Student: A phenylalanine on a strand of the target, intraflagellar transport protein 25 homolog, lies beneath the CDR-H2 loop of this antibody Fv.

The target is: MFDVALKSAGAQVVLATSSDANYPPENIIDGDQETFWASTGLFPQEFIVTFSSMMSLQRIEIACFNVKKISFQTSKETEPLNFEDVLEKELDATDNTLQQEEFPVNNKRATHLRVIIESGYDHFVSVHRLSINGNAIHG

The starting design is: VH: QVQLVQSGAEVKKPGSSVKVSCKASGYTKDNYIISWVRQAPGQGLEWIGGIWVAFDIPNYNAKFQGRVTITVDKSTTTAYMELSSLRSEDTAVYFCARTPLLLTPNSKEVWGQGTTVTVSS VL: DIQMTQSPSSLSASVGDRVTITCKASQSIKKNLAWYQQKPGKAPKFLIYAASSLLSGVPDRFSGSGSGTDFTLTISSLQPEDFATYFCQQYHFNRRTFGQGTKLEIK

Computed backbone of the complex, before any changes:
Amino acid sequence: MFDVALKSAGAQVVLATSSDANYPPENIIDGDQETFWASTGLFPQEFIVTFSSMMSLQRIEIACFNVKKISFQTSKETEPLNFEDVLEKELDATDNTLQQEEFPVNNKRATHLRVIIESGYDHFVSVHRLSINGNAIHG
Amino acid sequence: QVQLVQSGAEVKKPGSSVKVSCKASGYTKDNYIISWVRQAPGQGLEWIGGIWVAFDIPNYNAKFQGRVTITVDKSTTTAYMELSSLRSEDTAVYFCARTPLLLTPNSKEVWGQGTTVTVSS
Amino acid sequence: DIQMTQSPSSLSASVGDRVTITCKASQSIKKNLAWYQQKPGKAPKFLIYAASSLLSGVPDRFSGSGSGTDFTLTISSLQPEDFATYFCQQYHFNRRTFGQGTKLEIK
């Protein structure tokens, strides 16, 4: 099992609804503990990660700040289309520290993950890391 | 590659204030915490407080709340800790430390060399 | 605030010995516990985070365990460079707390 969402594993952020030049969305998957994506617009905010191939997803881990309502969707298509719902959660606020969350998704097959931040606890949110434990599916 | 250099030793009278600086050298980003930790002679470590640099959010040990101010100047990459109403029991070595918010096995925590503050009449 | 109590406060041991240091939190901190090593005149060195995760470059003779309120640092075979003072630190909330320290001395 490995982090299928890492840029070094061939994953890419193919869409994000906002981008600050100092805190771009690629920082979500770069493996750098000191980088993050910061939103610059109104809710909802979202980004899409495309994996290097079809993956079996076991667990989604996210480190973020000011996020309240978050949902995850997947697609098995070649293109990032026809997403299906996976889970939705309301995260607890933190007292000036990162929200570190994990969600078991148990062998979900996907080529794309869509992450939707529906609402937050402040005017902006940040996503510091998305990690996904999974395996490549040999077909 | 990041080094933290602190200001020099201070001798202070009771009731005065001290401001210790902690300058980061080398290339650095701003998503980390600068913590301040002191150690009185022959004693253990005491966390004073810290600041989440990216968002300029300070956090303080309740013991020091009201007497300590922690700030950062991003343009000079320098953090400051100011402790007021000094007492003899504030005599200690004061350290700054730089820690990433997300910890991994490859995380690097960097400490300054320490600043001796002596409070005496 | 969360209080951290270490045991023992000091310990004498020989090179090659196995030693265990314990740390108890006044309330649950889950796995949000760090271990530090400090030699005289030096800044502390970060050894372990998340109760059991070793930082890169820390010898594998160091190990940590525990969750909730009870935590243990173990050194499986002491080396001469391991004689130092050891501190636990909780970071479960936005305020941090050190234990009082354990001085490990050569017998």

How should I read the trials?

Tutor: All structures and binding effects here are computed, not measured. That phenylalanine is Phe65, numbering sequentially along each chain. Antibody residues are marked heavy or light; all others are the target's. Each trial is compared with the working design, the best so far.

Student: What about light Asn32 to Tyr, light His92 to Tyr and light Asn94 to Ala?

Tutor: Predicted affinity rises, and all three are kept. Light Ala94 gives up a hydrogen bond to Asp95's backbone and rests against Asn96, while the tyrosines graze Gln100 and Thr97. No single substitution can be credited.

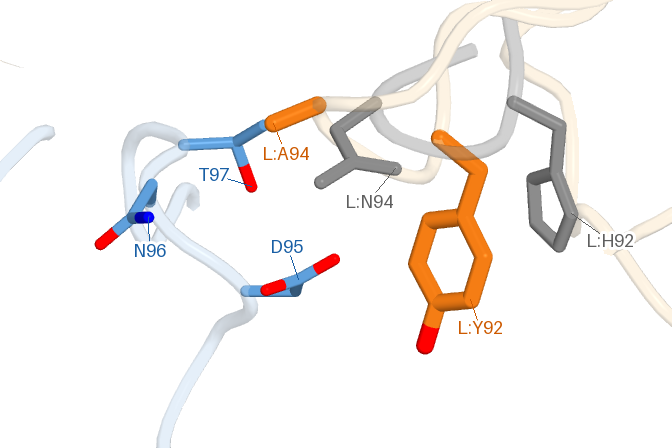
Light Asn94 to Ala and light His92 to Tyr, old side chains gray and new orange, with target Asp95, Asn96 and Thr97 blue. Only one of the repeated predictions is pictured each time, with dashes for its possible hydrogen bonds; some don't hold up in repeat predictions, and the text doesn't count them.

Student: And light Ala94 to Ser?

Tutor: The calculation disfavors it. Serine trades packing on Asn96 for hydrogen bonds to Asp95, apparently a poor exchange here.

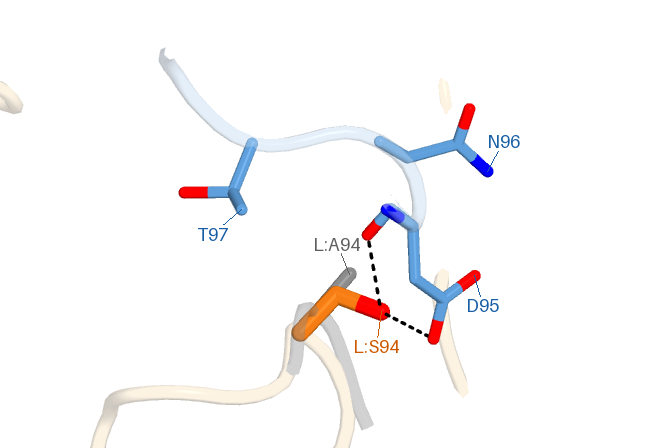
Light Ala94 to Ser beside Asp95, Asn96 and Thr97.

Student: Heavy Ile57 to Ser, heavy Arg98 to Asn and light Phe93 to Leu?

Tutor: Predicted binding is greatly reduced, and no reliable pose emerges. Removing the isoleucine's packing against Phe65 and Asn96, or the arginine's salt bridge with Glu34, may be responsible.

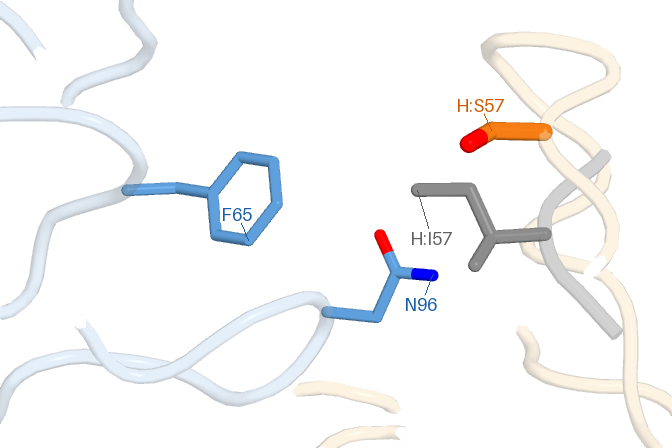
Heavy Ile57 to Ser near Phe65 and Asn96.

Student: What does heavy Phe55 to Gln do?

Tutor: Predicted affinity falls sharply. The ring nestles among Phe36, Phe65 and Phe124, whereas glutamine only brushes this patch. A polar amide probably cannot replace aromatic packing.

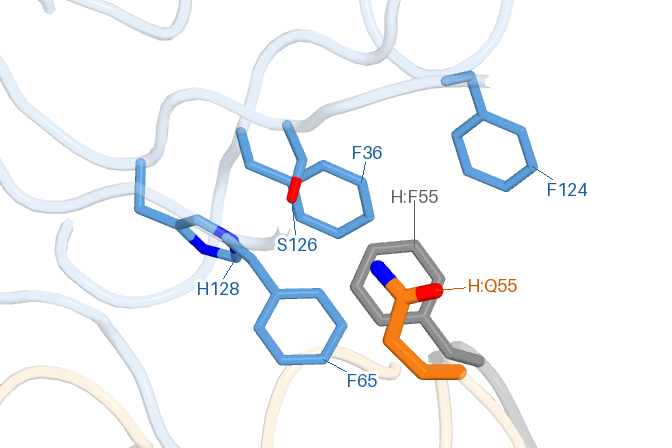
Heavy Phe55 to Gln among Phe36, Phe65 and Phe124.

Student: Heavy Leu102 to Val?

Tutor: It is expected to reduce affinity. Leucine reaches Gln33, Ala63, Leu98, Gln100 and Arg129; valine, seemingly too short, retains only Arg129.

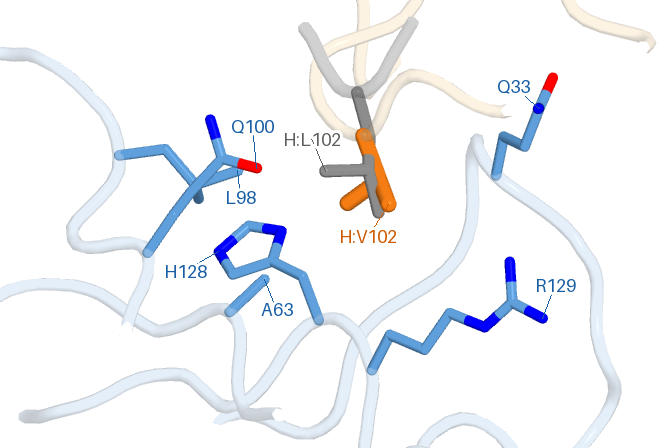
Heavy Leu102 to Val with Ala63, Leu98 and Arg129.

Student: How about heavy Asn31 to His, light Ala94 to Ser and light Arg95 to Lys?

Tutor: They are strongly disfavored, with no dependable pose. Heavy Asn31 fits against Glu34 and Phe36 and hydrogen-bonds to His128. A ring might disrupt that, though this trial cannot isolate it.

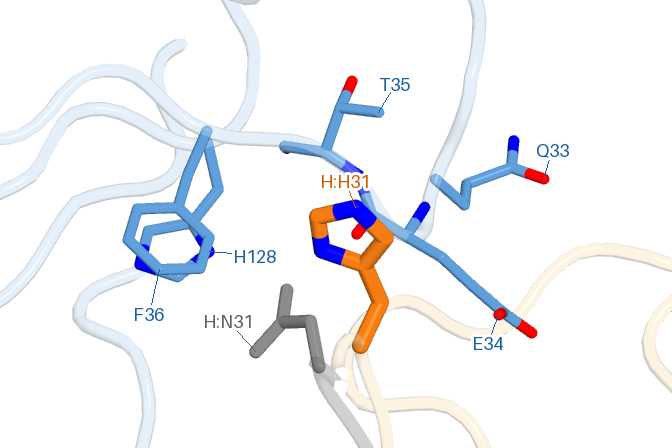
Heavy Asn31 to His, overlaid on the earlier pose, near Glu34, Phe36 and His128.

Student: Heavy Ser107 to Thr, light Phe93 to Ser and light Ala94 to Ser?

Tutor: Predicted binding is improved, making this the working design. Heavy Thr107 hydrogen-bonds to Gln33, where serine had no stable contact. Light Ser93 skims Asp95, and light Ser94 bonds to Asp95's backbone while preserving the Asn96 packing. That last substitution is disfavored alone, so its context seems to matter.

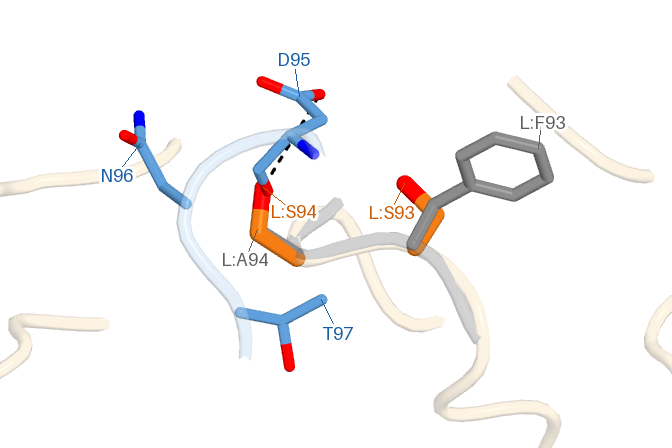
Light Ala94 to Ser and light Phe93 to Ser beside Asp95 and Asn96.

Student: Heavy Phe55 to Tyr, heavy Asn59 to Leu and heavy Leu103 to His?

Tutor: The set is predicted to be very damaging, and its pose is uncertain. The added hydroxyl may crowd the phenylalanine patch, and leucine cannot reproduce heavy Asn59's hydrogen bond to Asn96.

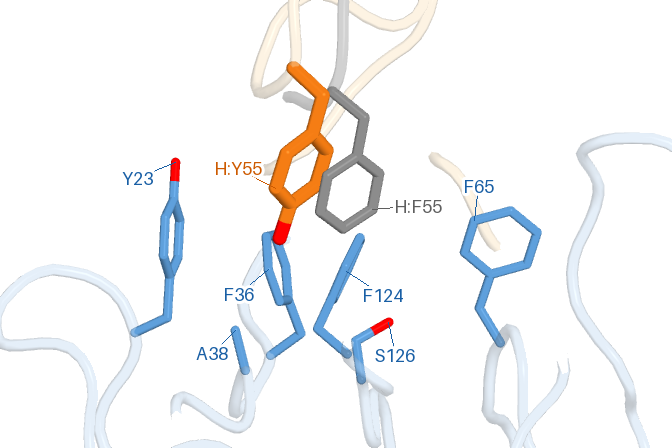
Heavy Phe55 to Tyr, overlaid on the earlier pose, among Phe36, Phe65 and Phe124.

Student: What of heavy Asn31 to Tyr, heavy Leu102 to Tyr and light Tyr92 to Thr?

Tutor: Predicted affinity falls steeply. Without a trustworthy pose, one can only suspect that the new tyrosines are too bulky for the spaces beside His128 and Arg129.

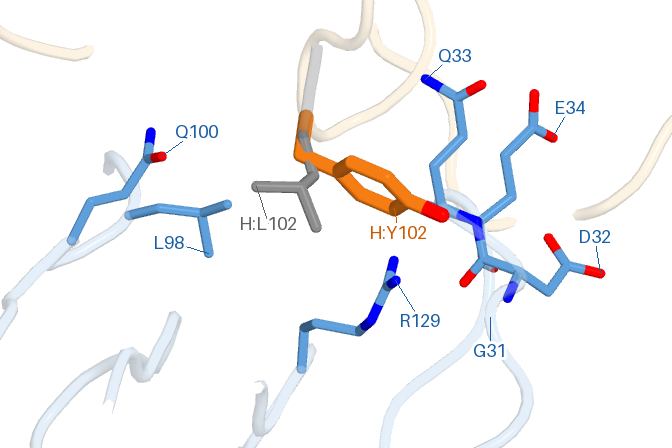
Heavy Leu102 to Tyr, overlaid on the earlier pose, near Gln33, Leu98 and Arg129.

Student: Heavy Lys29 to Phe?

Tutor: The calculation strongly disfavors it. Lysine forms a salt bridge with Asp32 and leans on Thr35, while phenylalanine finds no lasting partner. The positive charge probably matters.

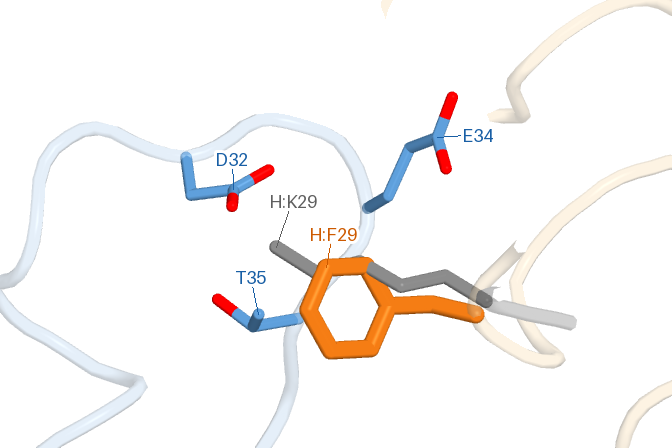
Heavy Lys29 to Phe beside Asp32 and Thr35.

Student: And heavy Leu101 to Pro?

Tutor: It is expected to enhance affinity and joins the working design. Both residues touch Leu98. Elsewhere, heavy Phe55 reaches His128, and hydrogen bonds link heavy Thr104 to Gln33 and light Tyr92's backbone to Thr97, although heavy Asn59 loses its bond to Asn96. Proline may stiffen CDR-H3 in a suitable shape.

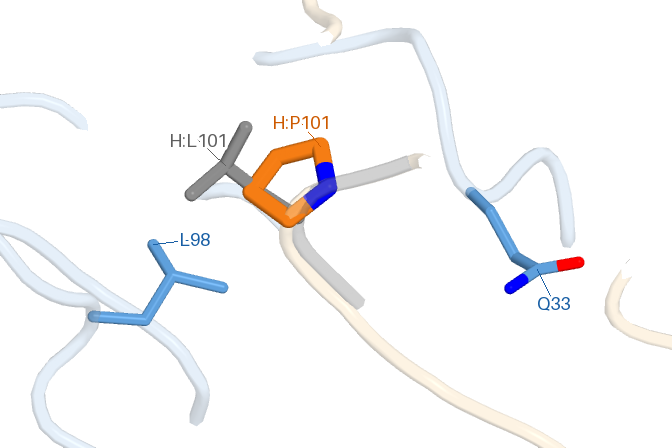
Heavy Leu101 to Pro with Gln33 and Leu98.

Student: Light Ser94 to His?

Tutor: Predicted binding is much reduced. Histidine still bonds to Asp95, but the backbone-to-backbone bond and Asn96 packing disappear, as do hydrogen bonds from light Tyr92 and light Ser93. The larger residue probably displaces the loop.

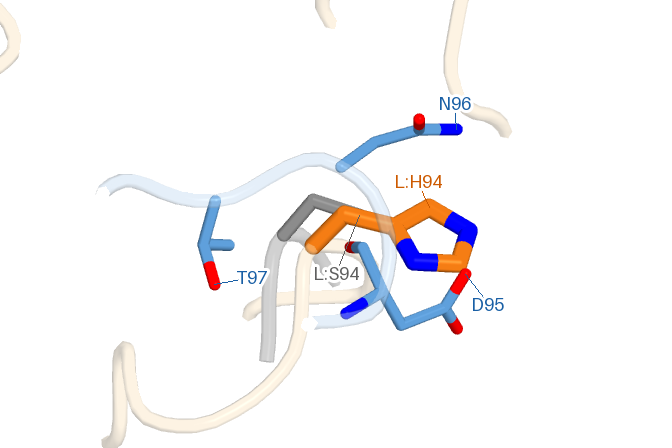
Light Ser94 to His beside Asp95, Asn96 and Thr97.

Student: What happens with heavy Thr107 to Tyr?

Tutor: Predicted affinity falls a long way. Tyrosine lies against Gln33 without threonine's hydrogen bond, suggesting that the hydroxyl belongs on a short side chain.

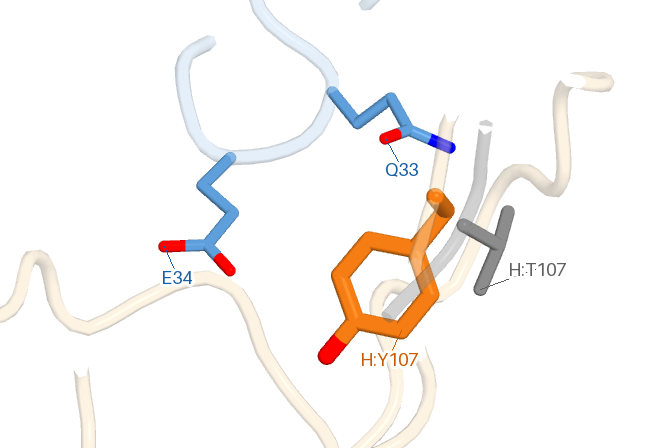
Heavy Thr107 to Tyr near Gln33 and Glu34.

Student: Light Ser93 back to Phe?

Tutor: That is disfavored. A hydrogen bond to Asp95 gives way to glancing contacts, and light Ser94 loses its backbone pairing with Asp95 and its Asn96 packing. The adjacent serines appear to work together.

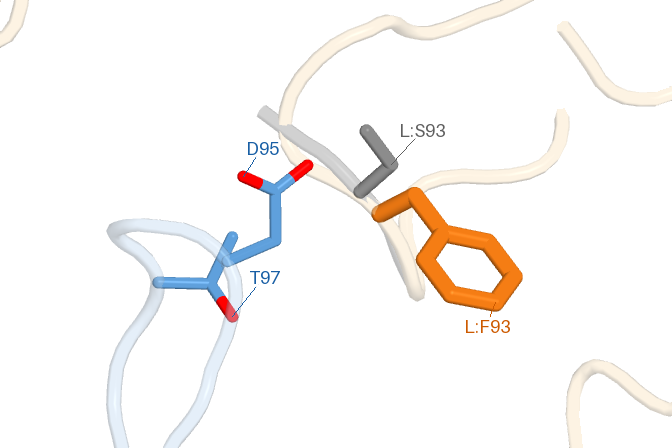
Light Ser93 to Phe beside Asp95 and Thr97.

Student: Heavy Asn31 to Leu, heavy Asn59 to Ser and heavy Pro100 to Leu?

Tutor: Together they are expected to reduce affinity. Heavy Leu100 adds contact with Glu34, and heavy Ser59 grazes Asn96 as before. Heavy Leu31, however, loses the asparagine's contacts, including the His128 bond, which plausibly outweighs the gain.

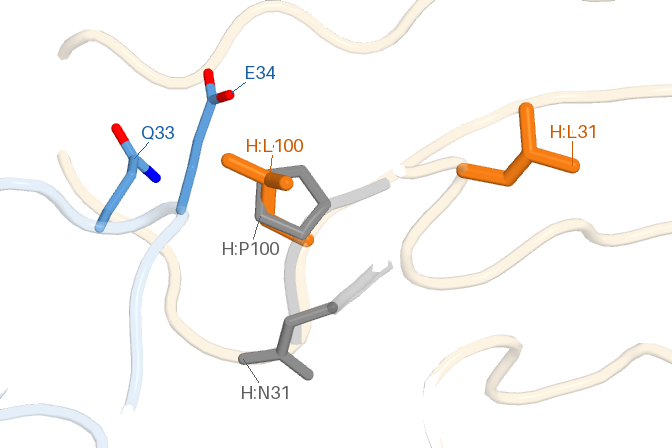
Heavy Asn31 to Leu and heavy Pro100 to Leu near Gln33 and Glu34, with the old binder overlaid on the new pose.

Student: Heavy Asp30 to Tyr, heavy Trp52 to Leu and heavy Phe55 to Met?

Tutor: Predicted binding is severely reduced. Heavy Tyr30 swaps a hydrogen bond to Tyr23 for broader contacts. But the old rings spanned the phenylalanine patch and Asn96 through Leu98, and their replacements touch only Phe65. That loss probably dominates.

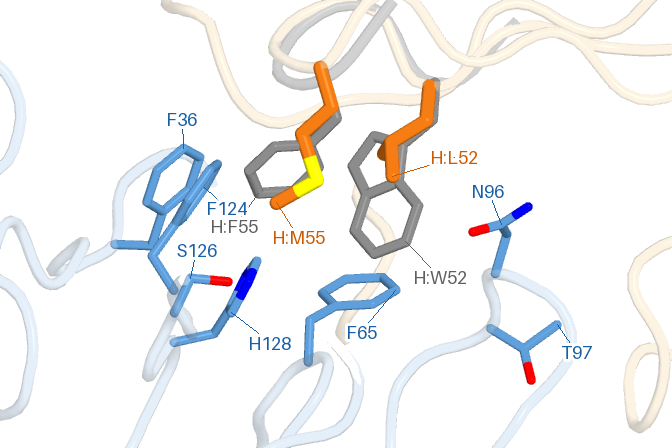
Heavy Phe55 to Met and heavy Trp52 to Leu with Phe36, Phe65 and Asn96.

Student: Heavy Asp30 to Ser, heavy Trp52 to Phe and heavy Pro101 to Arg?

Tutor: These are predicted to be highly damaging. Arginine adds contacts with Phe65 and Asn96's backbone, but the Tyr23 bond goes, heavy Phe52 has no firm contact, and heavy Phe55 and heavy Ile57 leave Phe65. Again, new contacts seem not to repay lost CDR-H2 packing.

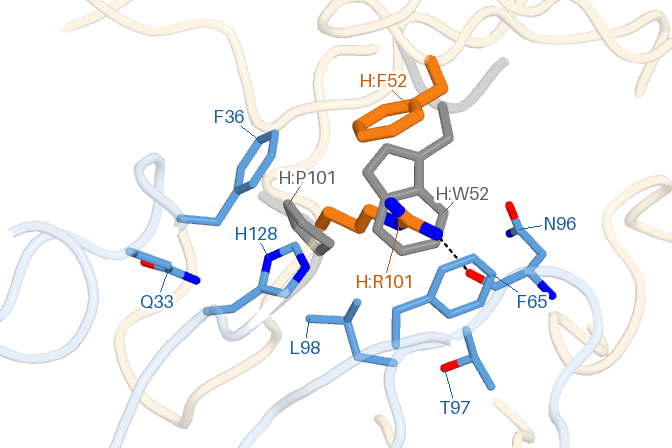
Heavy Pro101 to Arg and heavy Trp52 to Phe near Phe65, Asn96 and Leu98.

Student: Which design comes out best?

Tutor: The one carrying heavy Pro101 and Thr107 with light Tyr32, Tyr92, Ser93 and Ser94. Its predicted binding is greatly improved over the start, with a confidently modelled interface.

Its sequence is: VH: QVQLVQSGAEVKKPGSSVKVSCKASGYTKDNYIISWVRQAPGQGLEWIGGIWVAFDIPNYNAKFQGRVTITVDKSTTTAYMELSSLRSEDTAVYFCARTPPLLTPNTKEVWGQGTTVTVSS VL: DIQMTQSPSSLSASVGDRVTITCKASQSIKKYLAWYQQKPGKAPKFLIYAASSLLSGVPDRFSGSGSGTDFTLTISSLQPEDFATYFCQQYYSSRRTFGQGTKLEIK

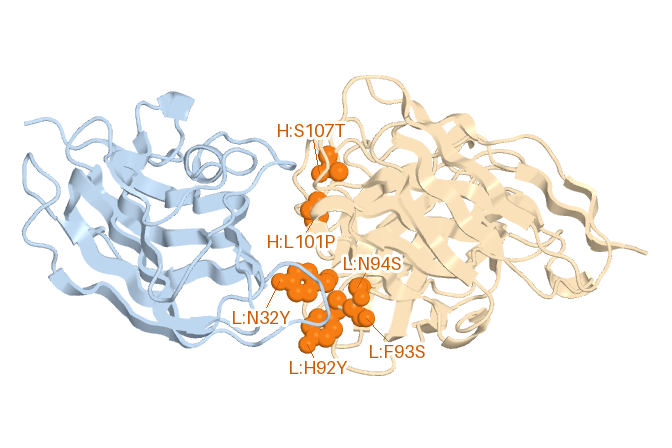
The final complex, target pale blue and binder pale orange, with side chains that differ from the start as orange spheres.

Student: So what does this target want?

Tutor: The predictions favor a hydrophobic core of heavy Trp52, Phe55 and Ile57 around the target's Phe65, with heavy Pro101 and Leu102 against its Leu98. Around this they favor positive charges at heavy 29 and 98, facing Asp32 and Glu34, and compact polar residues: heavy Asn31 for His128, heavy Thr107 for Gln33, and light Ser93 and Ser94 for Asp95. Support for heavy 31, 52, 57 and 98 comes only from combined substitutions, so it is less certain. The predictions argue against making the core polar, shortening heavy Leu102, removing the salt bridges, or putting bulky rings where small side chains make hydrogen bonds.